The binder covers a surface of the PPOX class probable F420-dependent enzyme (Rv3369 family) where tryptophan, phenylalanine and aliphatic side chains from strands, loops and helices form a hydrophobic patch with charged residues nearby.

Target sequence: MTFRLDASDPRHARALELLADREIGWLGTNGRDGYPHAVPVWFVWHDEAVITFSQPHAAKARNLRADRRAMLQLETSADGEEWLVLQGDAELLSEPTAVWMERVREQYLAKYTAGLDALGWSLQRLVDDFSLVIALRPHRLIGL

Starting design, a 72-residue helical minibinder: MSEADREEYLAAFRLLRDIAETGEGDKDEARRLLRFATANEAEFVAAPVEEYDEYDRDDLLGYVMADVARIF

Predicted starting complex, target first:
């Protein structure tokens, strides 16, 4: 049975809006010693997946090579009333960020141009440094 | 990362966290410090492992990027 966020369902429609608008997600992975690990990431929702870019040897990438189970928790609204978690399997994709960024460029820049400017980074610097693509494909939505 | 660059990076990180937590502070100064701290990619990503294990260094970058997103 294939999970998907269905825009005709009001709960799923709200989840899609939050995934489009929220800039920070906390990516949860299983640490090397079995201890839970969570780090904030920039991401976009694309092609039924949370797409995030990572340094190739980051701890989260190493964790996912050992255990693909993962979650993304969106940072809550300021009033604390809206929250969601996507649980699913994360895959380290063979195509690099350079290829994927061409697919998601407009979407990614809509969210993160201000952040890149604050860092003094070109998009190309991010593409070069964060060359590994992680795709989390959810099978469960929690919250909302 | 040189001692001076590390101090500038930490100052930028601390200022970013203060602004993100309080909603107050000098965003232009934070941007200036952050751009200085990240100007040399080799130093930024090659920080001595003995100061940070690989796990902690990856976490620090993620937290900086999150604070940037909260503020800017």
């Amino acid at each position: 049975m294939t999970f998907r966020l269905d825009a005709s369902d009001p709960r799923h429609a709200r989840a899609l809006e939050l995934l489009a608008d929220r800039e920070i997600g906390w990516l949860g992975t299983n640490g090397r010693d079995g201890y839970p690990h969570a780090v904030p990431v920039w991401f976009v929702w694309h092609d039924e997946a949370v797409i995030t870019f990572s340094q190739p040897h980051a701890a989260k990438a190493r964790n996912l090579r050992a255990d693909r189970r993962a979650m993304l928790q969106l940072e809550t609204s300021a009033d604390g009333e809206e929250w969601l978690v996507l649980q699913g399997d994360a895959e380290l994709l063979s195509e690099p960020t350079a290829v994927w960024m061409e697919r998601v460029r407009e979407q990614y820049l809509a969210k993160y141009t201000a952040g890149l400017d604050a860092l003094g980074w070109s998009l190309q610097r991010l593409v070069d440094d964060f060359s590994l693509v992680i795709a989390l494909r959810p099978h469960r939505l929690i919250g909302l | 990362m040189s001692e001076a660059d590390r101090e500038e990076y930490l100052a930028a990180f601390r200022l970013l966290r203060d602004i993100a937590e309080t909603g107050e502070g000098d965003k232009d100064e934070a941007r200036r410090l952050l751009r200085f701290a990240t100007a040399n990619e080799a130093e930024f990503v090659a920080a001595p492992v003995e100061e940070y294990d690989e796990y902690d260094r990856d976490d620090l970058l993620g937290y900086v990027m999150a604070d940037v997103a909260r503020i800017f």

All structures and outcomes here are computed predictions, not experimental measurements. The binder's helix 4 supplies most of the interface, while its helix 2 lies against target Asp117 to Gly120. Each step mutates the parent, meaning the best binder so far.

## Step 1: Gly62 and Arg70

Gly62 to Leu and Arg70 to His both alter helix 4. Gly62 grazes target Pro40, while Arg70 rests on target Ile24 and forms a salt bridge with target Glu75. Were the binder to take on both, the predicted result would be a large loss of binding. No reliable pose emerges. Leucine may crowd the interface, and the shorter, mostly neutral histidine probably cannot keep the bridge.

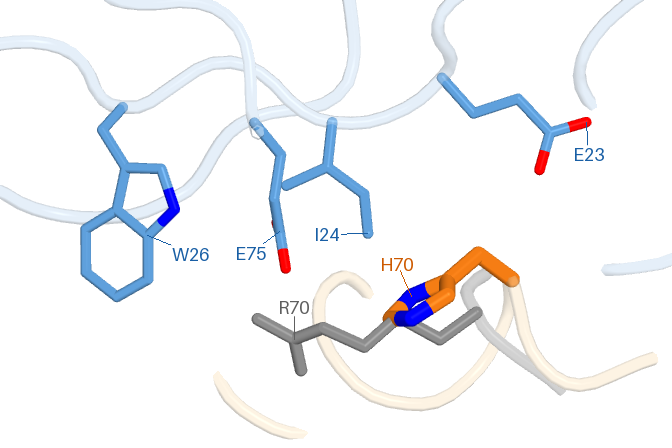
Arg70 to His overlaid on the parent's pose, with the old side chain gray, the new one orange, and target Glu23, Ile24, Trp26 and Glu75 blue. The close-ups each come from a single predicted structure, whose polar contacts are dashed; the description keeps to bonds found in a majority of the models.

## Step 2: Arg35 and Tyr55

Arg35 to Asn replaces a helix 2 residue that hydrogen-bonds to the backbone of target Asp117 and lies against target Gly120. Tyr55 to Met replaces a loop residue touching target His37 and Ala59. Note that the pair is expected to weaken the complex. Asn35 only brushes target Ala118 to Gly120, and Met55 makes no lasting contact, so either loss could be responsible.

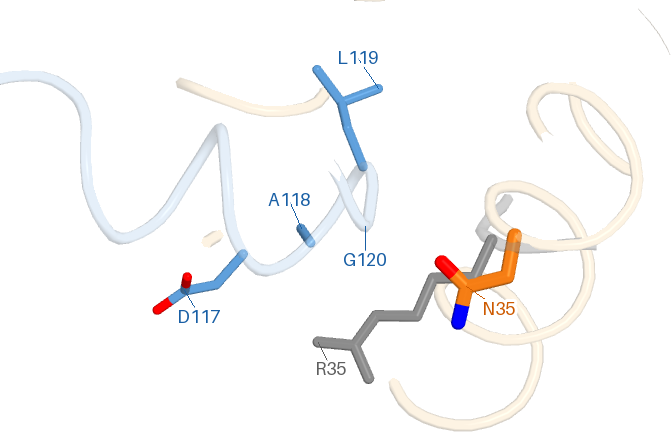
Arg35 to Asn beside target Asp117, Ala118, Leu119 and Gly120.

## Step 3: Leu34 and Gly62

The mutations are Leu34 to Glu, where helix 2 packs against target Leu119, and Gly62 to Lys, next to target Pro40. When they are introduced into the parent, predicted binding declines sharply. The binder cannot be placed with confidence. Both mutations bring charge to nonpolar contacts, where shedding water is probably costly.

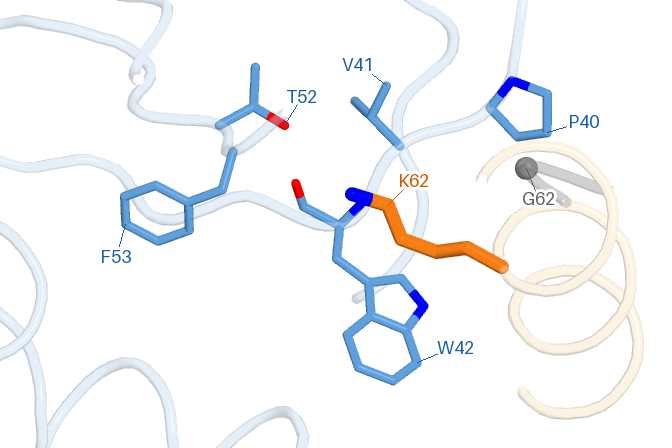
Gly62 to Lys on the parent's pose, near target Pro40, Trp42 and Phe53.

## Step 4: Arg35

Arg35 to Ala trims away the side chain that reaches target Asp117 and Gly120. The prediction for this mutation: a worse binder. Its pose is uncertain. Since nothing else changes, arginine appears useful in this parent, plausibly because it tethers helix 2 to the target backbone.

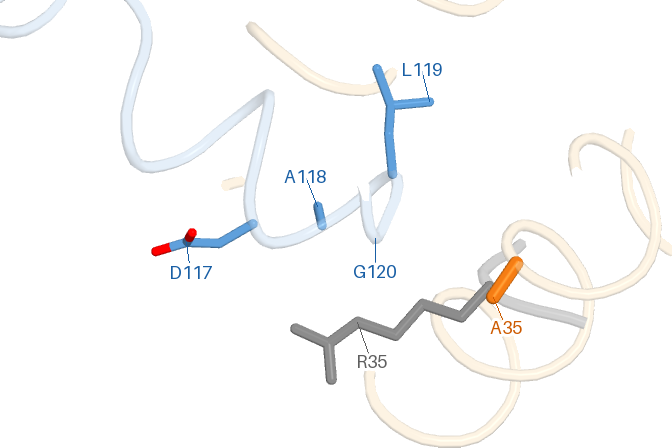
Arg35 to Ala with target Asp117 through Gly120.

## Step 5: Tyr55 and Met65

Tyr55 to Leu changes the loop contact with target His37 and Ala59. Met65 to Tyr changes a helix 4 residue nestled among target Trp42, Trp121 and Phe130, its backbone hydrogen-bonded to that Trp42. The pair is likely a major setback. There is no dependable pose to inspect, but a rigid tyrosine ring may not fit where flexible methionine does.

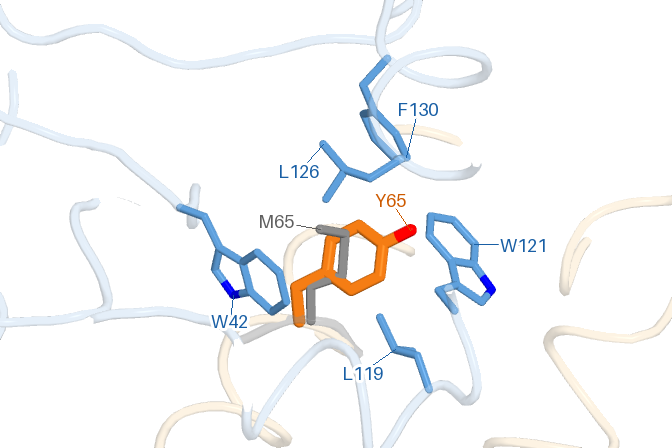
Met65 to Tyr among target Trp42, Trp121 and Phe130.

## Step 6: Arg35 and Ala69

Arg35 to His shortens the residue reaching target Asp117 and Gly120, while Ala69 to Lys lengthens a helix 4 residue lying against target Glu23 and Ile24. Modelling the pair suggests much poorer binding. No convincing arrangement is found. Histidine may lack arginine's reach, and lysine may be too large for alanine's place despite the nearby glutamate.

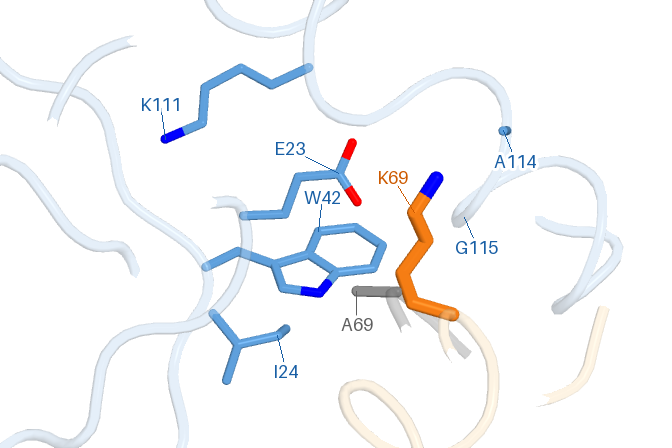
Ala69 to Lys near target Glu23, Ile24, Trp42 and Lys111.

## Step 7: Ala39 and Ala66

Ala39 to Glu falls in helix 2, in glancing contact with target Arg125. Ala66 to Tyr falls where helix 4 meets target Ile24 and Pro40. Were the binder to adopt both, a steep loss of binding would be expected. The pose is unresolved. Tyrosine could wedge the helix away from the target, though its effect cannot be separated from the glutamate's.

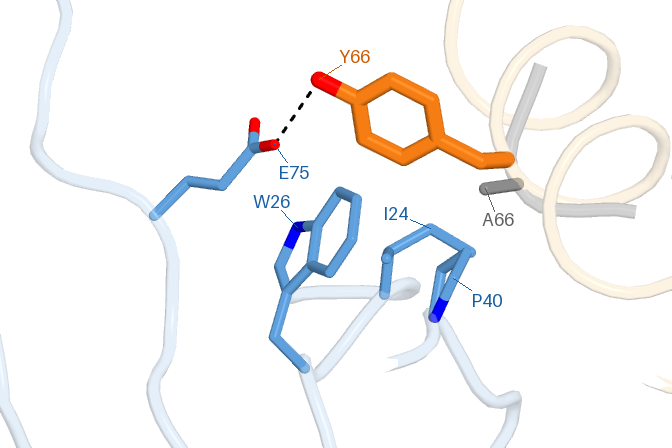
Ala66 to Tyr with target Ile24, Trp26, Pro40 and Glu75.

## Step 8: Gly62 and Ala69

Gly62 to Tyr and Ala69 to Phe put rings on helix 4, where glycine skims target Pro40 and alanine touches target Glu23 and Ile24. These mutations are expected to weaken the complex greatly. The model finds no trustworthy placement. As with earlier enlargements at these positions, lack of room is a plausible cause.

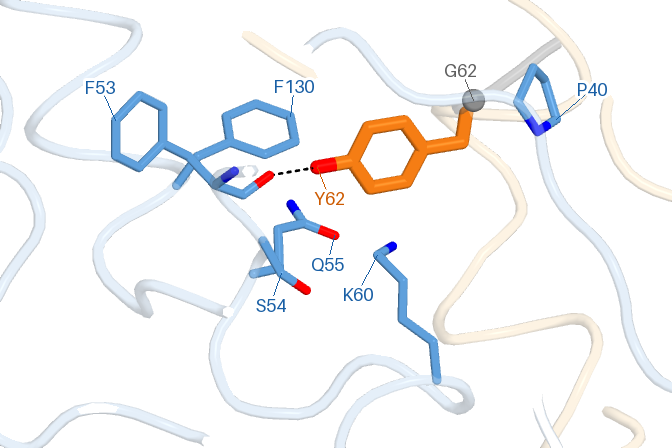
Gly62 to Tyr near target Pro40, Phe53, Gln55 and Phe130.

## Step 9: Val49 and Leu60

Val49 to Met in helix 3 and Leu60 to Ala in helix 4 change residues with no persistent target contact. When both enter the parent, predicted binding improves, and they are carried forward. Neither new residue engages the target, so the contacts do not explain the gain.

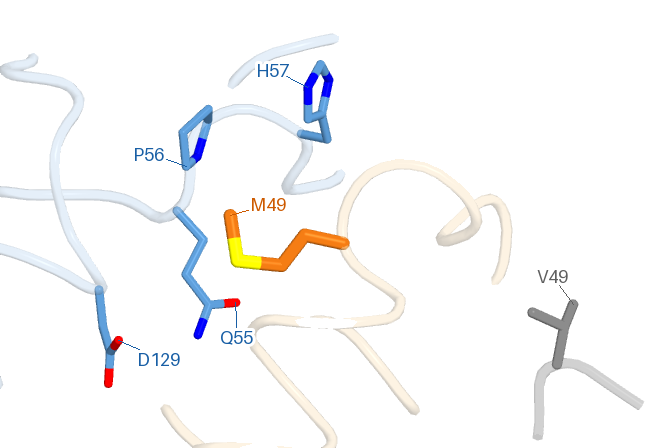
Val49 to Met, with the old binder laid onto the new pose and target Gln55, Pro56, His57 and Asp129 drawn.

## Step 10: Phe13 and Thr38

Phe13 to Tyr lies in helix 1, off the interface. Thr38 to Arg replaces a helix 2 residue that packs against target Leu119 and hydrogen-bonds to its backbone, while its own backbone bonds to target Arg125. The prediction for the pair: a better binder, which becomes the parent.

Tyr13 stays out of contact, Arg38 lies against target Gly120, and the pose shifts. Binder Leu34 takes over from binder Arg31 against target Ala118, and binder Asp58 gains a hydrogen bond to the backbone of target Gln55. Binder Arg35 loses its contacts, and binder Arg57 approaches the like-charged target Arg125. The new seating may fit better overall, but neither mutation can be credited alone.

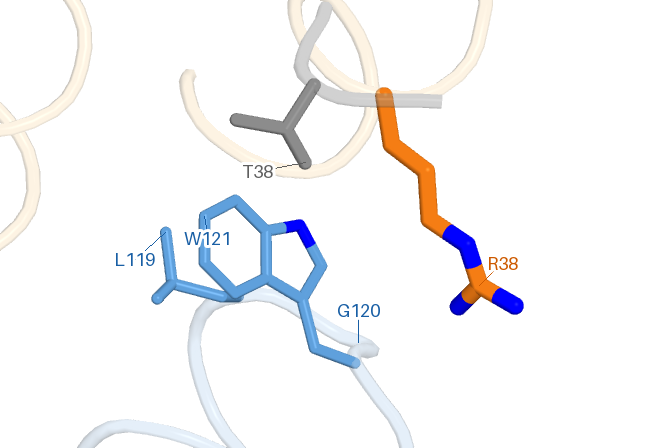
Thr38 to Arg beside target Leu119, Gly120 and Trp121.

## Step 11: Arg38 and Arg70

Arg38 to Gln and Arg70 to Tyr replace the arginines that respectively touch target Gly120 and pair with target Glu75. Together they are likely a large setback. Gln38 hydrogen-bonds to the backbone of target Leu119, while Tyr70 packs against target Ile24 and Glu75 and hydrogen-bonds to the latter. These neutral contacts may be poor substitutes for the salt bridge and for arginine's long reach.

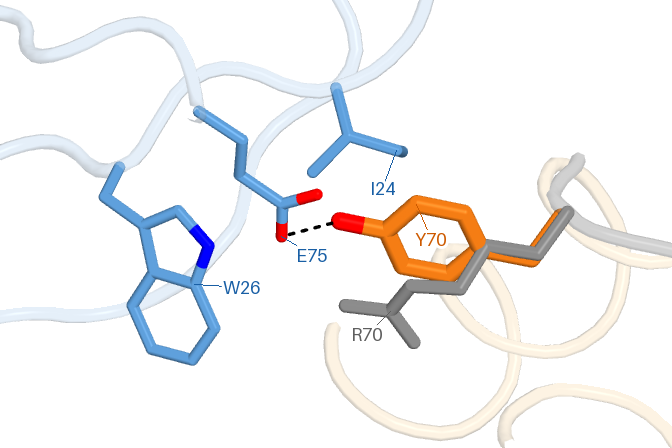
Arg70 to Tyr with target Ile24, Trp26 and Glu75.

## Step 12: Leu15

Leu15 to Arg changes a helix 1 residue that has no sustained contact with the target. Modelling it suggests better binding, and it is kept. Arg15 is also off the interface, so contacts offer no explanation. An effect on the binder's own fold or overall charge is possible.

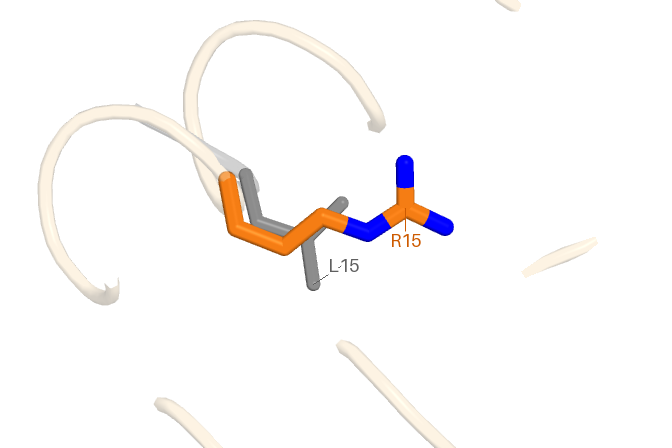
Leu15 to Arg, with no target residue close enough to draw.

## Step 13: Glu43 and Pro48

Glu43 to Ala and Pro48 to Val alter helix 3, where neither residue steadily touches the target. Were the parent to take on both, predicted binding would fall heavily. No reliable pose results. With no direct contact to lose, the cause may lie in how helix 3 supports the fold.

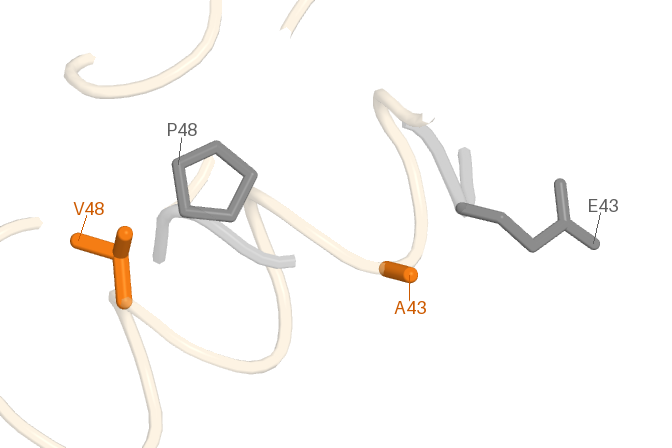
Glu43 to Ala and Pro48 to Val, with no target residue within drawing range.

## Step 14: Arg38 and Ala60

Arg38 to Val replaces the side chain against target Gly120, and Ala60 to Leu restores the starting residue at a position off the interface. Note that this pair is expected to weaken the complex substantially. Val38 rests on target Leu119, and Leu60 remains out of contact. Binder Tyr55 gains packing with target Arg32, His37 and Ala59, but binder Asp56 loses its hydrogen bond to that Ala59. Binder Arg57 leaves target Arg125 and loses its salt bridge with target Asp129. The lost polar contacts may matter, as may valine's poor fit to a helix.

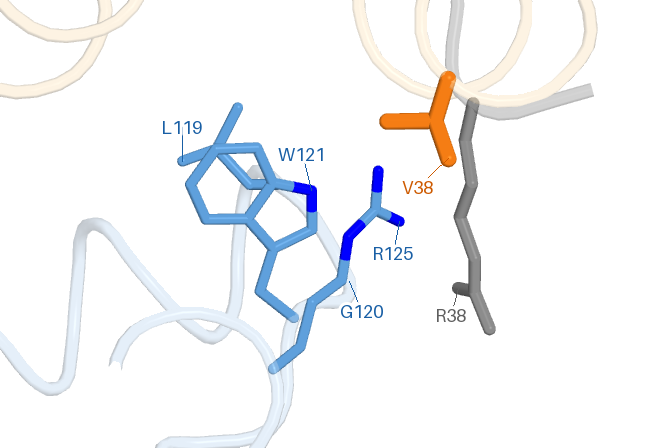
Arg38 to Val near target Leu119, Gly120, Trp121 and Arg125.

## Step 15: Arg57 and Met65

Arg57 to Glu reverses a helix 4 charge that pairs with target Asp129 and sits near target Arg125. Met65 to Ile changes the residue among target Trp42, Trp121 and Phe130. When both are introduced, computed binding drops sharply. The placement becomes uncertain. Glutamate may repel target Asp129, and branched isoleucine may, like tyrosine, conform poorly to the aromatic cluster.

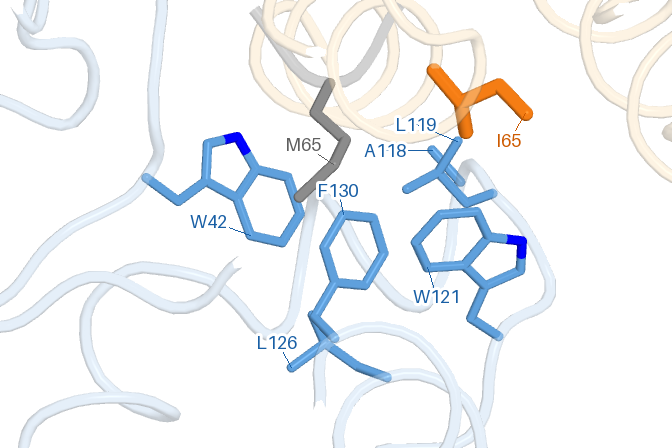
Met65 to Ile on the parent's pose, among target Trp42, Leu119, Trp121 and Phe130.

## Step 16: Asp58 and Leu61

Asp58 to Phe and Leu61 to Lys both lie in helix 4. Asp58 hydrogen-bonds with target Gln55, packs against it and target Ala58, and forms a salt bridge with target Lys60. Leu61 sits against target Trp121 and Phe130. The prediction for the pair: a much worse binder. No pose is well supported. Phenylalanine probably breaks the polar network, while lysine would place a charge in a hydrophobic contact.

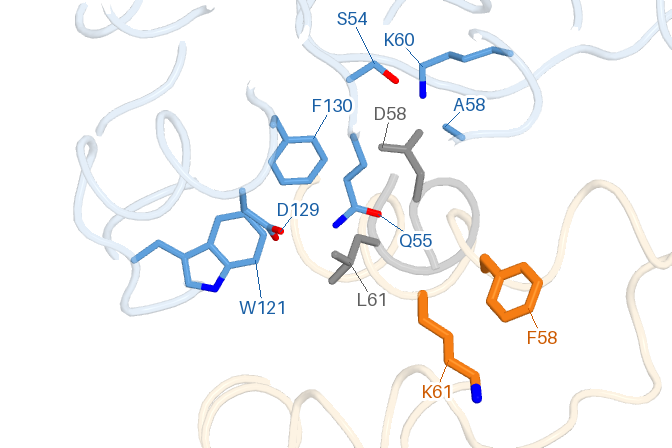
Asp58 to Phe and Leu61 to Lys on the parent's pose, with target Gln55, Lys60, Trp121 and Phe130.

## The best design and what the target favors

The best design carries Phe13 to Tyr, Leu15 to Arg, Thr38 to Arg, Val49 to Met and Leu60 to Ala. It is predicted to bind far better than the start, with a confidently modelled interface.

Final sequence: MSEADREEYLAAYRRLRDIAETGEGDKDEARRLLRFARANEAEFVAAPMEEYDEYDRDDALGYVMADVARIF

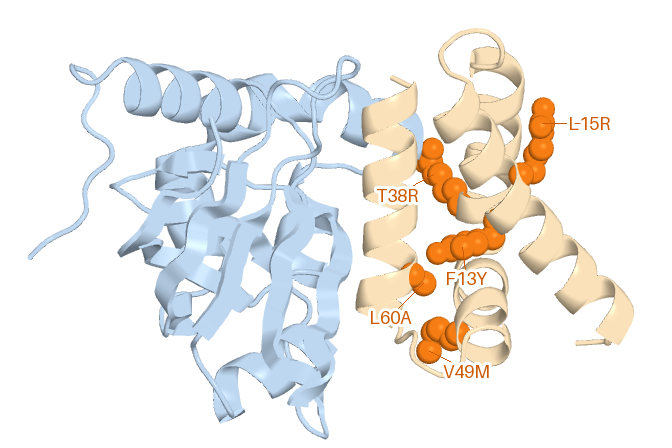
The whole final complex, with the target pale blue, the binder pale orange and side chains that differ from the start as orange spheres.

The predictions favor a binder whose helix 4 lays nonpolar side chains across the hydrophobic patch. Binder Leu61 and flexible Met65 meet target Trp121 and Phe130, with Met65 also reaching target Trp42. Binder positions 62, 66 and 69 stay small, as glycine or alanine. Binder Tyr63 covers target Trp26 and Pro40, and binder Val68 and Phe72 meet target Ala118, though these three are never varied.

Around this core, the favored design pairs opposite charges: binder Glu41, Arg57, Asp58 and Arg70 with target Arg125, Asp129, Lys60 and Glu75, respectively. On helix 2, it keeps nonpolar Leu34 and an arginine against target Gly120, supplied first by position 35 and later by position 38.

The predictions disfavor bulk at the small positions, charge at nonpolar contacts, rigid or branched replacements for Met65, and loss of the salt bridges. These lessons come from paired mutations, so each is tentative. Positions off the interface deserve care too, since mutations there both raise and lower predicted binding.